An arginine on one of the target's helices sits at the heart of our site, with a histidine about a turn away and a phenylalanine next door. The target is a bacterial phosphocarrier protein of the HPr family, and the binder is an antibody Fv, numbered sequentially along each chain. Every structure and effect here is computed, and none has been confirmed by experiment.

Here is the target: MEHITESVLIQNKFGLHARAASVFVHTAARFSSEIKIGRNGDNDFVNGKSILGVLCMAVSPGNKIIIRAIGKDARVAMDALIELVNNKFGEEE

And here is the starting design: VH: QVQLQQSGGGLVQPGGSMKIFCAASGFISSFPFMDWVRQSPEKGLEWVAEILSEKNDGETYYAESVKGRFTITRDDSKSRMSLQMNSLRAEDTGIYYCSGYDEDIMYWGQGTTVTVSS VL: DIQLTQTPLSLPVSLGDQASISCRSSQSFVGKYTSNLIHWYLQKPGQSPKLLIYKASELASGVPDRFSGSGSGTDFTLKISSVEAEDLGVYFCSQIFLPLTFGGGTKLEIK

Backbone model:
Amino acid sequence: MEHITESVLIQNKFGLHARAASVFVHTAARFSSEIKIGRNGDNDFVNGKSILGVLCMAVSPGNKIIIRAIGKDARVAMDALIELVNNKFGEEE
Amino acid sequence: QVQLQQSGGGLVQPGGSMKIFCAASGFISSFPFMDWVRQSPEKGLEWVAEILSEKNDGETYYAESVKGRFTITRDDSKSRMSLQMNSLRAEDTGIYYCSGYDEDIMYWGQGTTVTVSS
Amino acid sequence: DIQLTQTPLSLPVSLGDQASISCRSSQSFVGKYTSNLIHWYLQKPGQSPKLLIYKASELASGVPDRFSGSGSGTDFTLKISSVEAEDLGVYFCSQIFLPLTFGGGTKLEIK
Repeated sequence: MEHITESVLIQNKFGLHARAASVFVHTAARFSSEIKIGRNGDNDFVNGKSILGVLCMAVSPGNKIIIRAIGKDARVAMDALIELVNNKFGEEE
Repeated sequence: QVQLQQSGGGLVQPGGSMKIFCAASGFISSFPFMDWVRQSPEKGLEWVAEILSEKNDGETYYAESVKGRFTITRDDSKSRMSLQMNSLRAEDTGIYYCSGYDEDIMYWGQGTTVTVSS
Repeated sequence: DIQLTQTPLSLPVSLGDQASISCRSSQSFVGKYTSNLIHWYLQKPGQSPKLLIYKASELASGVPDRFSGSGSGTDFTLKISSVEAEDLGVYFCSQIFLPLTFGGGTKLEIK
């Protein structure tokens, strides 16, 4: 059972809203590992597979999020999510 | 292991409605997501809809060709999933498979035929 | 959307031949770990697809070791070292990101 925590910078133009949140959620849902996300310095984490939870974070560009992945496929899940964020959720900006 | 058993299907006229079903032997709530995939000679295997587990708010996703007409639902406590199909068109004709994903493996039901014809 | 292109569409063989089937994705599965999201299926007439290879290279339970899978990035290959009659049918590759997409199929058939 792997337990992985990483931080990543949100760089897309509109941040973690609407379409980006939807893409994050269904990407996270591919994996059996538990996925939690939180703001840098925040004391609460939300279910990264919940669109309502992710939308409530409302993370603006230039801010970091913390991702936790717990499970057998945690490394694959983390790699996929970090790459998604670094590729700006497939958005041009 | 999980086995998926499908039911429903058959002949329906264009504009009609039909509901098809998928039941799992085993623990359906272990599936992070479940899908309907259809197969036709013209388009091959084509994804139709997906639903996340109830633990993850049961979020649903639809192929553009069926959005607004089809509704996917699941009941994890009863190990069941269904697809309500409204406003059916000839191009919806095909063999419909339910599927569930667990631990890197996609499980498939046996298929049920939906024929949309006058 | 990630499109999967299979070649060849039809692969006529004699029993005992080696067979090789290609699946190319329209987008790279970049990174060592994301290449693990390609799966291969065999579909025999009148049956649902049956998993052969998952995570690009792992044999599913009960699949004989004459089957192998490899690849990364955009290029993935399924190989059969010595074709047997039970291997005939249509082979599909797939990927699990939304929308789910499938290759167009490769029919393995006797010459």

Binder residues carry a VH or VL label, and unlabelled residues belong to the target. That arginine is Arg30. At the start it forms a salt bridge with VH Glu50 and is surrounded by VH Phe33, VL Ile96 and VL Phe97. We compare each step with the parent sequence, meaning the best design so far.

We begin with VH L52W and VL G31R. VH Leu52 rests against Ala29, while VL Gly31 only grazes Asp79 and Glu83. The pair is predicted to be strongly deleterious, and no reliable complex emerges. Tryptophan may be too bulky here, but we cannot separate the two changes.

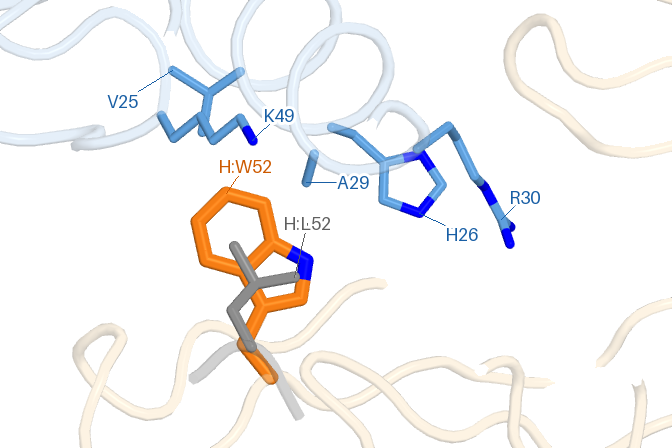
VH L52W near Ala29 and His26, with the old side chain gray, the new one orange and target residues blue, as in all close-ups. The close-ups each come from a single predicted structure, whose polar contacts are dashed; the text goes by what most predictions agree on, which may be fewer bonds.

Next we combine VH D57G with VL L100R. VH Asp57 hydrogen-bonds to Ser50, and VL Leu100 brushes Arg30. This design comes out far behind, with its placement uncertain. Glycine gives up a hydrogen-bonding side chain, and the new arginine could repel Arg30; either might be responsible.

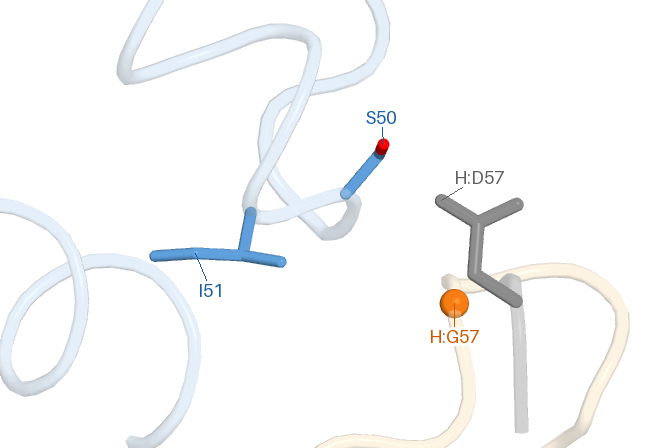
VH D57G beside Ser50 and Ile51.

Now take VH F33L with VL K32R. VH Phe33 lies against Ala29 and Arg30, whereas VL Lys32 hardly reaches Asp79. The result is a large predicted loss and no dependable binding geometry. Losing the ring is the more obvious suspect, though this step does not isolate it.

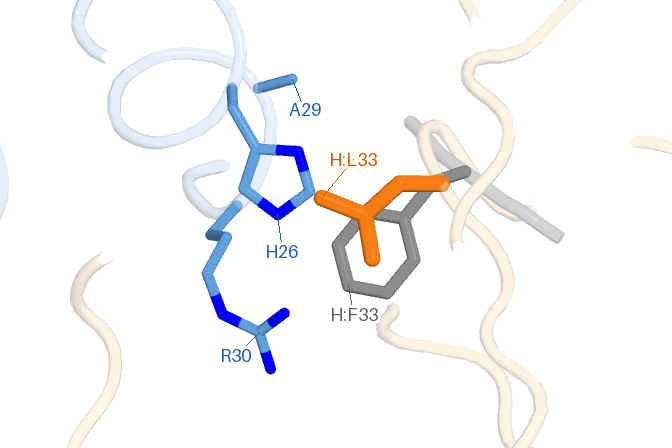
VH F33L with His26, Ala29 and Arg30.

VH K55V replaces a lysine in CDR-H2 that only skims Asn47. It is predicted to be beneficial, so it enters the parent sequence. Valine skims Asn47 too, and the contacts offer no explanation. Removing a positive charge in the loop that approaches Lys49 might help.

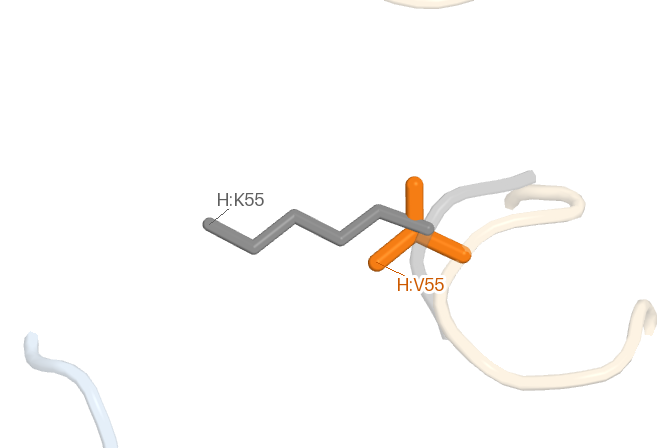
VH K55V, with no target residue close enough to draw.

With VL Y33A we trim a CDR-L1 tyrosine that leans on Val76 and Asp79. The variant ranks lower. Alanine touches Asp79 and Ala80, but contacts disappear between VH Phe33 and Ala29, VL Thr34 and Ala80, and VL Leu37 and Phe31. In this parent sequence, the ring may help seat the binder.

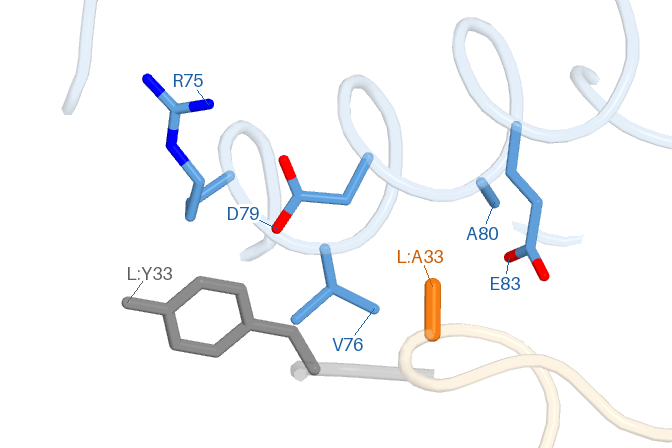
VL Y33A facing Val76, Asp79, Ala80 and their neighbours.

Back in CDR-H2, VH N56W replaces an asparagine that hydrogen-bonds to Asn47 and nestles against Lys49. We get a large predicted loss, and the complex cannot be placed with confidence. A big indole probably cannot reproduce the fit of a small amide against this polar loop.

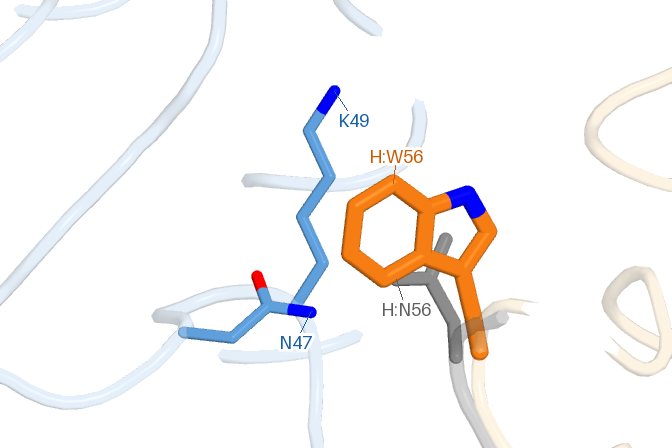
VH N56W near Asn47 and Lys49, with the variant laid onto the earlier design's pose.

VL L98W enlarges the CDR-L3 leucine that sits against His26. It ranks far lower, leaving no trustworthy arrangement to inspect. Presumably the space beside the histidine fits leucine's shape and cannot take a rigid double ring.

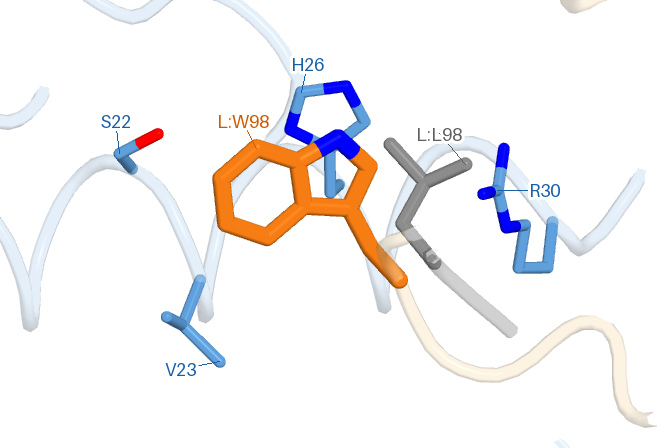
VL L98W among Ser22, Val23, His26 and Arg30.

The next step joins VH L52H, at the Ala29 contact, with VH V55T, at the glancing contact with Asn47. Together they are predicted to be deleterious. VH His52 reaches Val25 and Ala29, VH Thr55 has no lasting contact, and the binder shifts. VH Glu50 and VH Tyr61 gain hydrogen bonds around His26, but VL Ile96 loses its backbone bond to Arg30, and VL Phe97 and VL Thr34 lose packing. The new bonds apparently do not cover the cost.

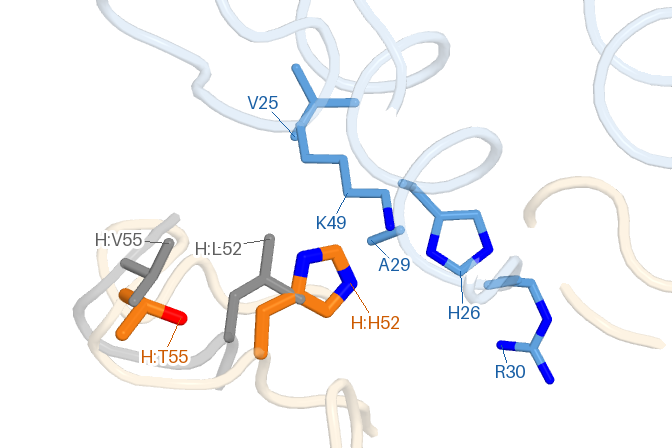
VH L52H and VH V55T, shown with Val25, His26, Ala29, Arg30 and Lys49.

VL L98I exchanges the leucine on His26 for its isomer. The design comes out far behind in the prediction. Isoleucine still touches His26, so the contacts do not explain the drop. Taken with the tryptophan result, this suggests that exact shape matters more here than hydrophobicity alone.

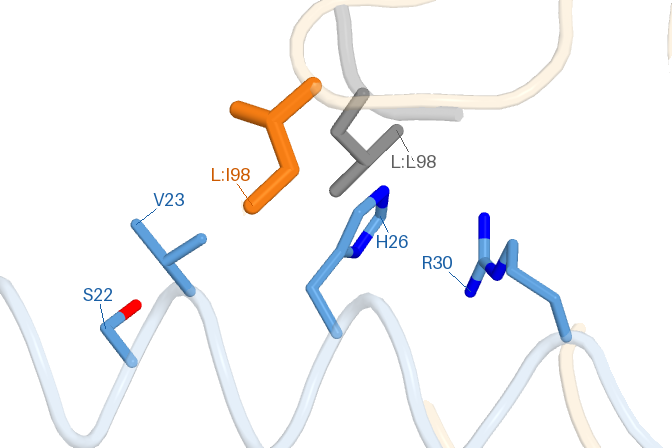
VL L98I with His26 and nearby Ser22, Val23 and Arg30.

Consider VL I96W, where the isoleucine lies along Arg30 and hydrogen-bonds to it through the backbone. This is a predicted gain, and we carry it forward. Tryptophan keeps the packing without that bond, plausibly because an aromatic face suits arginine's flat, charged end. VH Glu50 gains a hydrogen bond to His26, and VH Glu59 and VH Tyr61 bond to Ser22. Meanwhile VL Tyr33 leaves Asp79, and VL Phe97 leaves Arg30 and Phe31.

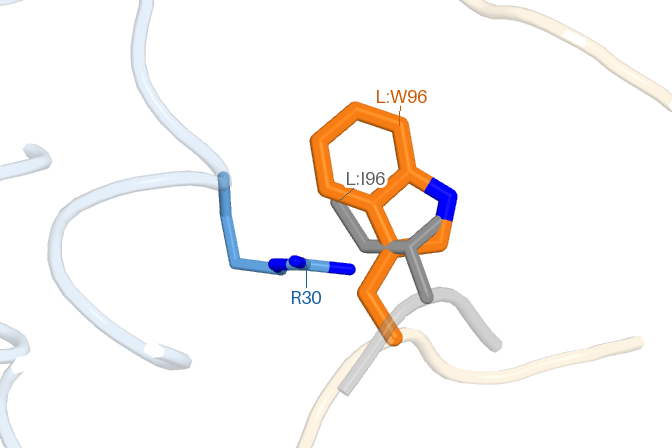
VL I96W beside Arg30.

We then pair VH E50I with VL Y33H. VH Glu50 holds both His26 and Arg30, while VL Tyr33 now only brushes Ala80, Glu83, Leu84 and Asn87. The prediction puts this pair far behind, without a credible docking position. Isoleucine can make neither the salt bridge nor the hydrogen bond, a likely cause, although the histidine may contribute.

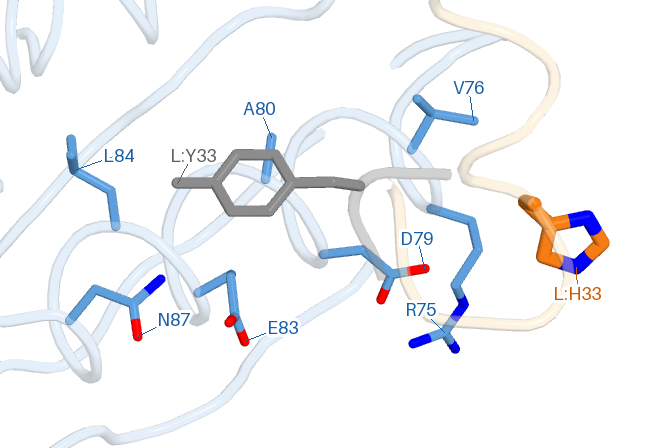
VL Y33H along the helix from Arg75 to Asn87, with the variant laid onto the earlier design's pose.

VL G31L adds a side chain where glycine now has no consistent target contact. It ranks higher and joins the parent sequence. Leucine lightly touches Asp79 and Glu83, while VL Phe97 loses its contact with Ala80. That explains little; perhaps replacing glycine steadies CDR-L1.

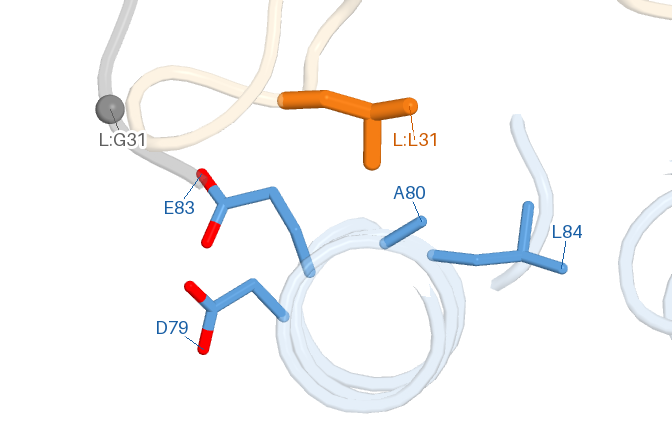
VL G31L near Asp79, Ala80, Glu83 and Leu84, with the old binder laid onto the new pose.

We return to VH F33L, this time alone, with the phenylalanine still against Ala29 and Arg30. It is predicted to be strongly deleterious, and the binder's position becomes uncertain. So this change is damaging by itself, probably because leucine lacks the broad, flat surface that covers those residues.

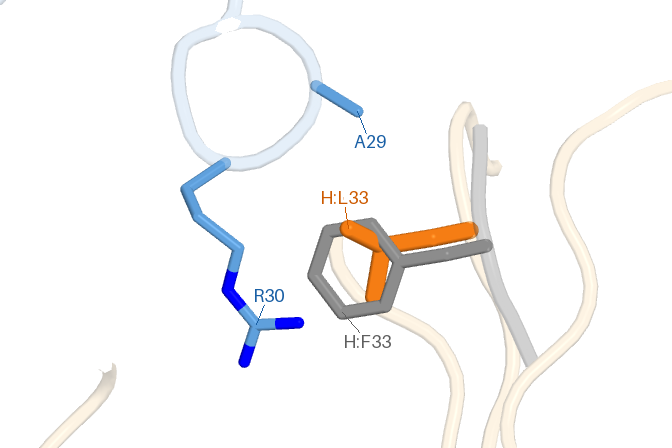
VH F33L next to Ala29 and Arg30.

VL L37I alters a leucine that contacts Arg30 and Phe31. The change is predicted to be neutral, and the parent sequence stays. Isoleucine makes no persistent target contact, but VL Phe97 returns to Arg30, which may compensate.

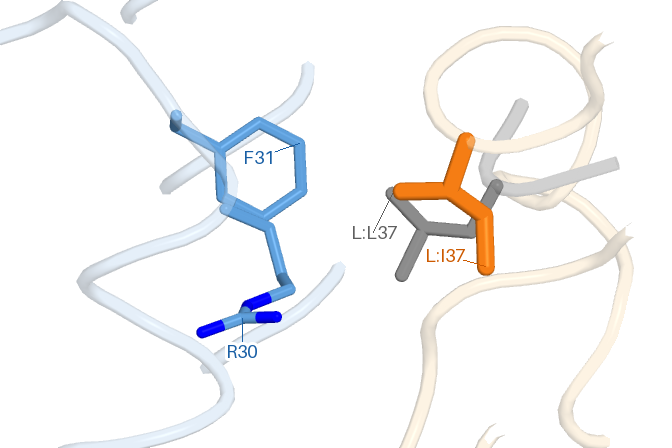
VL L37I with Arg30 and Phe31.

Now we make VH P32Q and VL Y33A together. VH Pro32 just grazes Ala29, and VL Tyr33 is again resting on Asp79. The combination comes out ahead in the prediction, and we keep both changes. VH Gln32 hydrogen-bonds to the backbone of Ala29 and Phe31, VL Ala33 stays clear of the target, and VL Lys55 gains a salt bridge with Asp73. Glutamine's amide plausibly suits exposed backbone at the helix end. The alanine alone ranked lower earlier, but the parent sequence has since changed, so we cannot assign the credit.

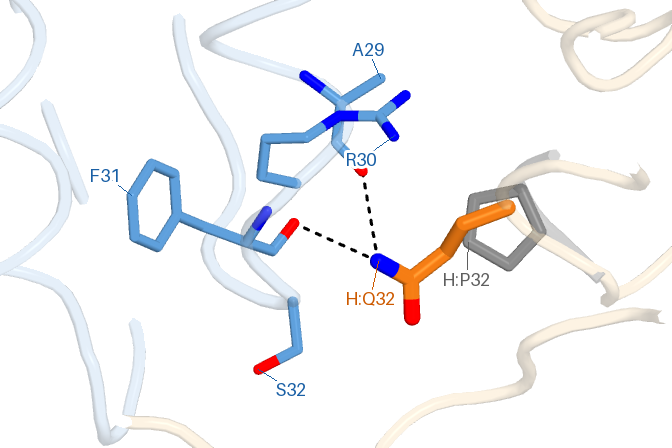
VH P32Q near Ala29, Arg30, Phe31 and Ser32.

VL L37F puts a ring in place of the leucine that touches Phe31. It ranks about level, so we retain leucine. Phenylalanine reaches both Phe31 and Val76, and the backbone of VL Ala33 bonds to Glu83, but VH Phe33 loses Ala29. These effects may cancel, and the position appears tolerant of different hydrophobic shapes.

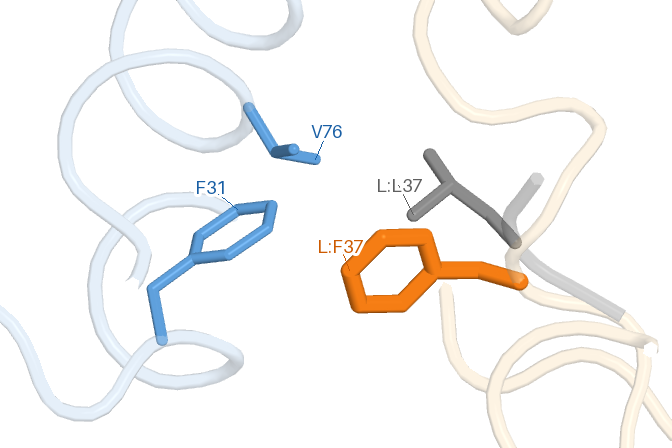
VL L37F with Phe31 and Val76.

The best design overall therefore carries VH P32Q and K55V with VL G31L, Y33A and I96W. It ranks far above the start, and its interface is predicted with confidence.

Here is its sequence: VH: QVQLQQSGGGLVQPGGSMKIFCAASGFISSFQFMDWVRQSPEKGLEWVAEILSEVNDGETYYAESVKGRFTITRDDSKSRMSLQMNSLRAEDTGIYYCSGYDEDIMYWGQGTTVTVSS VL: DIQLTQTPLSLPVSLGDQASISCRSSQSFVLKATSNLIHWYLQKPGQSPKLLIYKASELASGVPDRFSGSGSGTDFTLKISSVEAEDLGVYFCSQWFLPLTFGGGTKLEIK

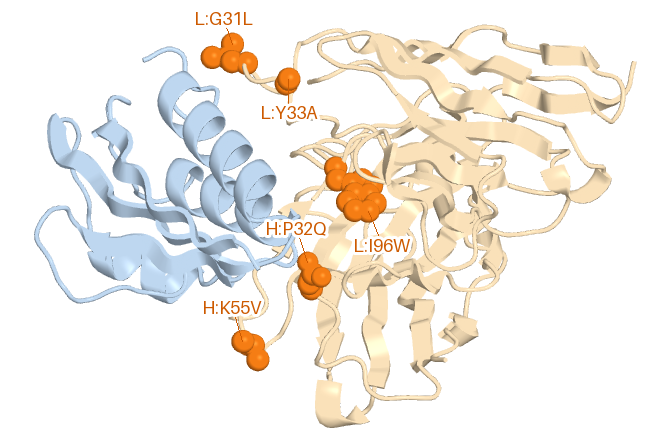
The final complex, with the target pale blue, the binder pale orange and side chains that differ from the start as orange spheres.

So what does this target want? Around Arg30, the predictions favor aromatic surfaces and an acid: phenylalanine at VH 33, tryptophan at VL 96, and the glutamate at VH 50 that also bonds to His26. Against His26 they favor leucine specifically at VL 98, and at Asn47 the small amide of VH Asn56.

The best model also keeps VH Leu52 on Ala29 and VH Asp57 on Ser50, and adds VH Gln32 against the target's backbone, though these positions, like VH 50, were changed only in pairs. VH Glu59 and VH Tyr61 bond to Ser22, and salt bridges join VH Asp104 to Lys72 and VL Lys55 to Asp73. At the edges, the predictions prefer valine to lysine at VH 55 and leucine to glycine at VL 31, while VL 37 accepts several hydrophobic side chains.

The things to avoid, on these predictions, are tryptophan at VH 56, tryptophan or isoleucine at VL 98, and trading the ring at VH 33 for leucine. They favor preserving that closely fitted core and treating extra contacts with caution, since a design can gain hydrogen bonds and still rank lower.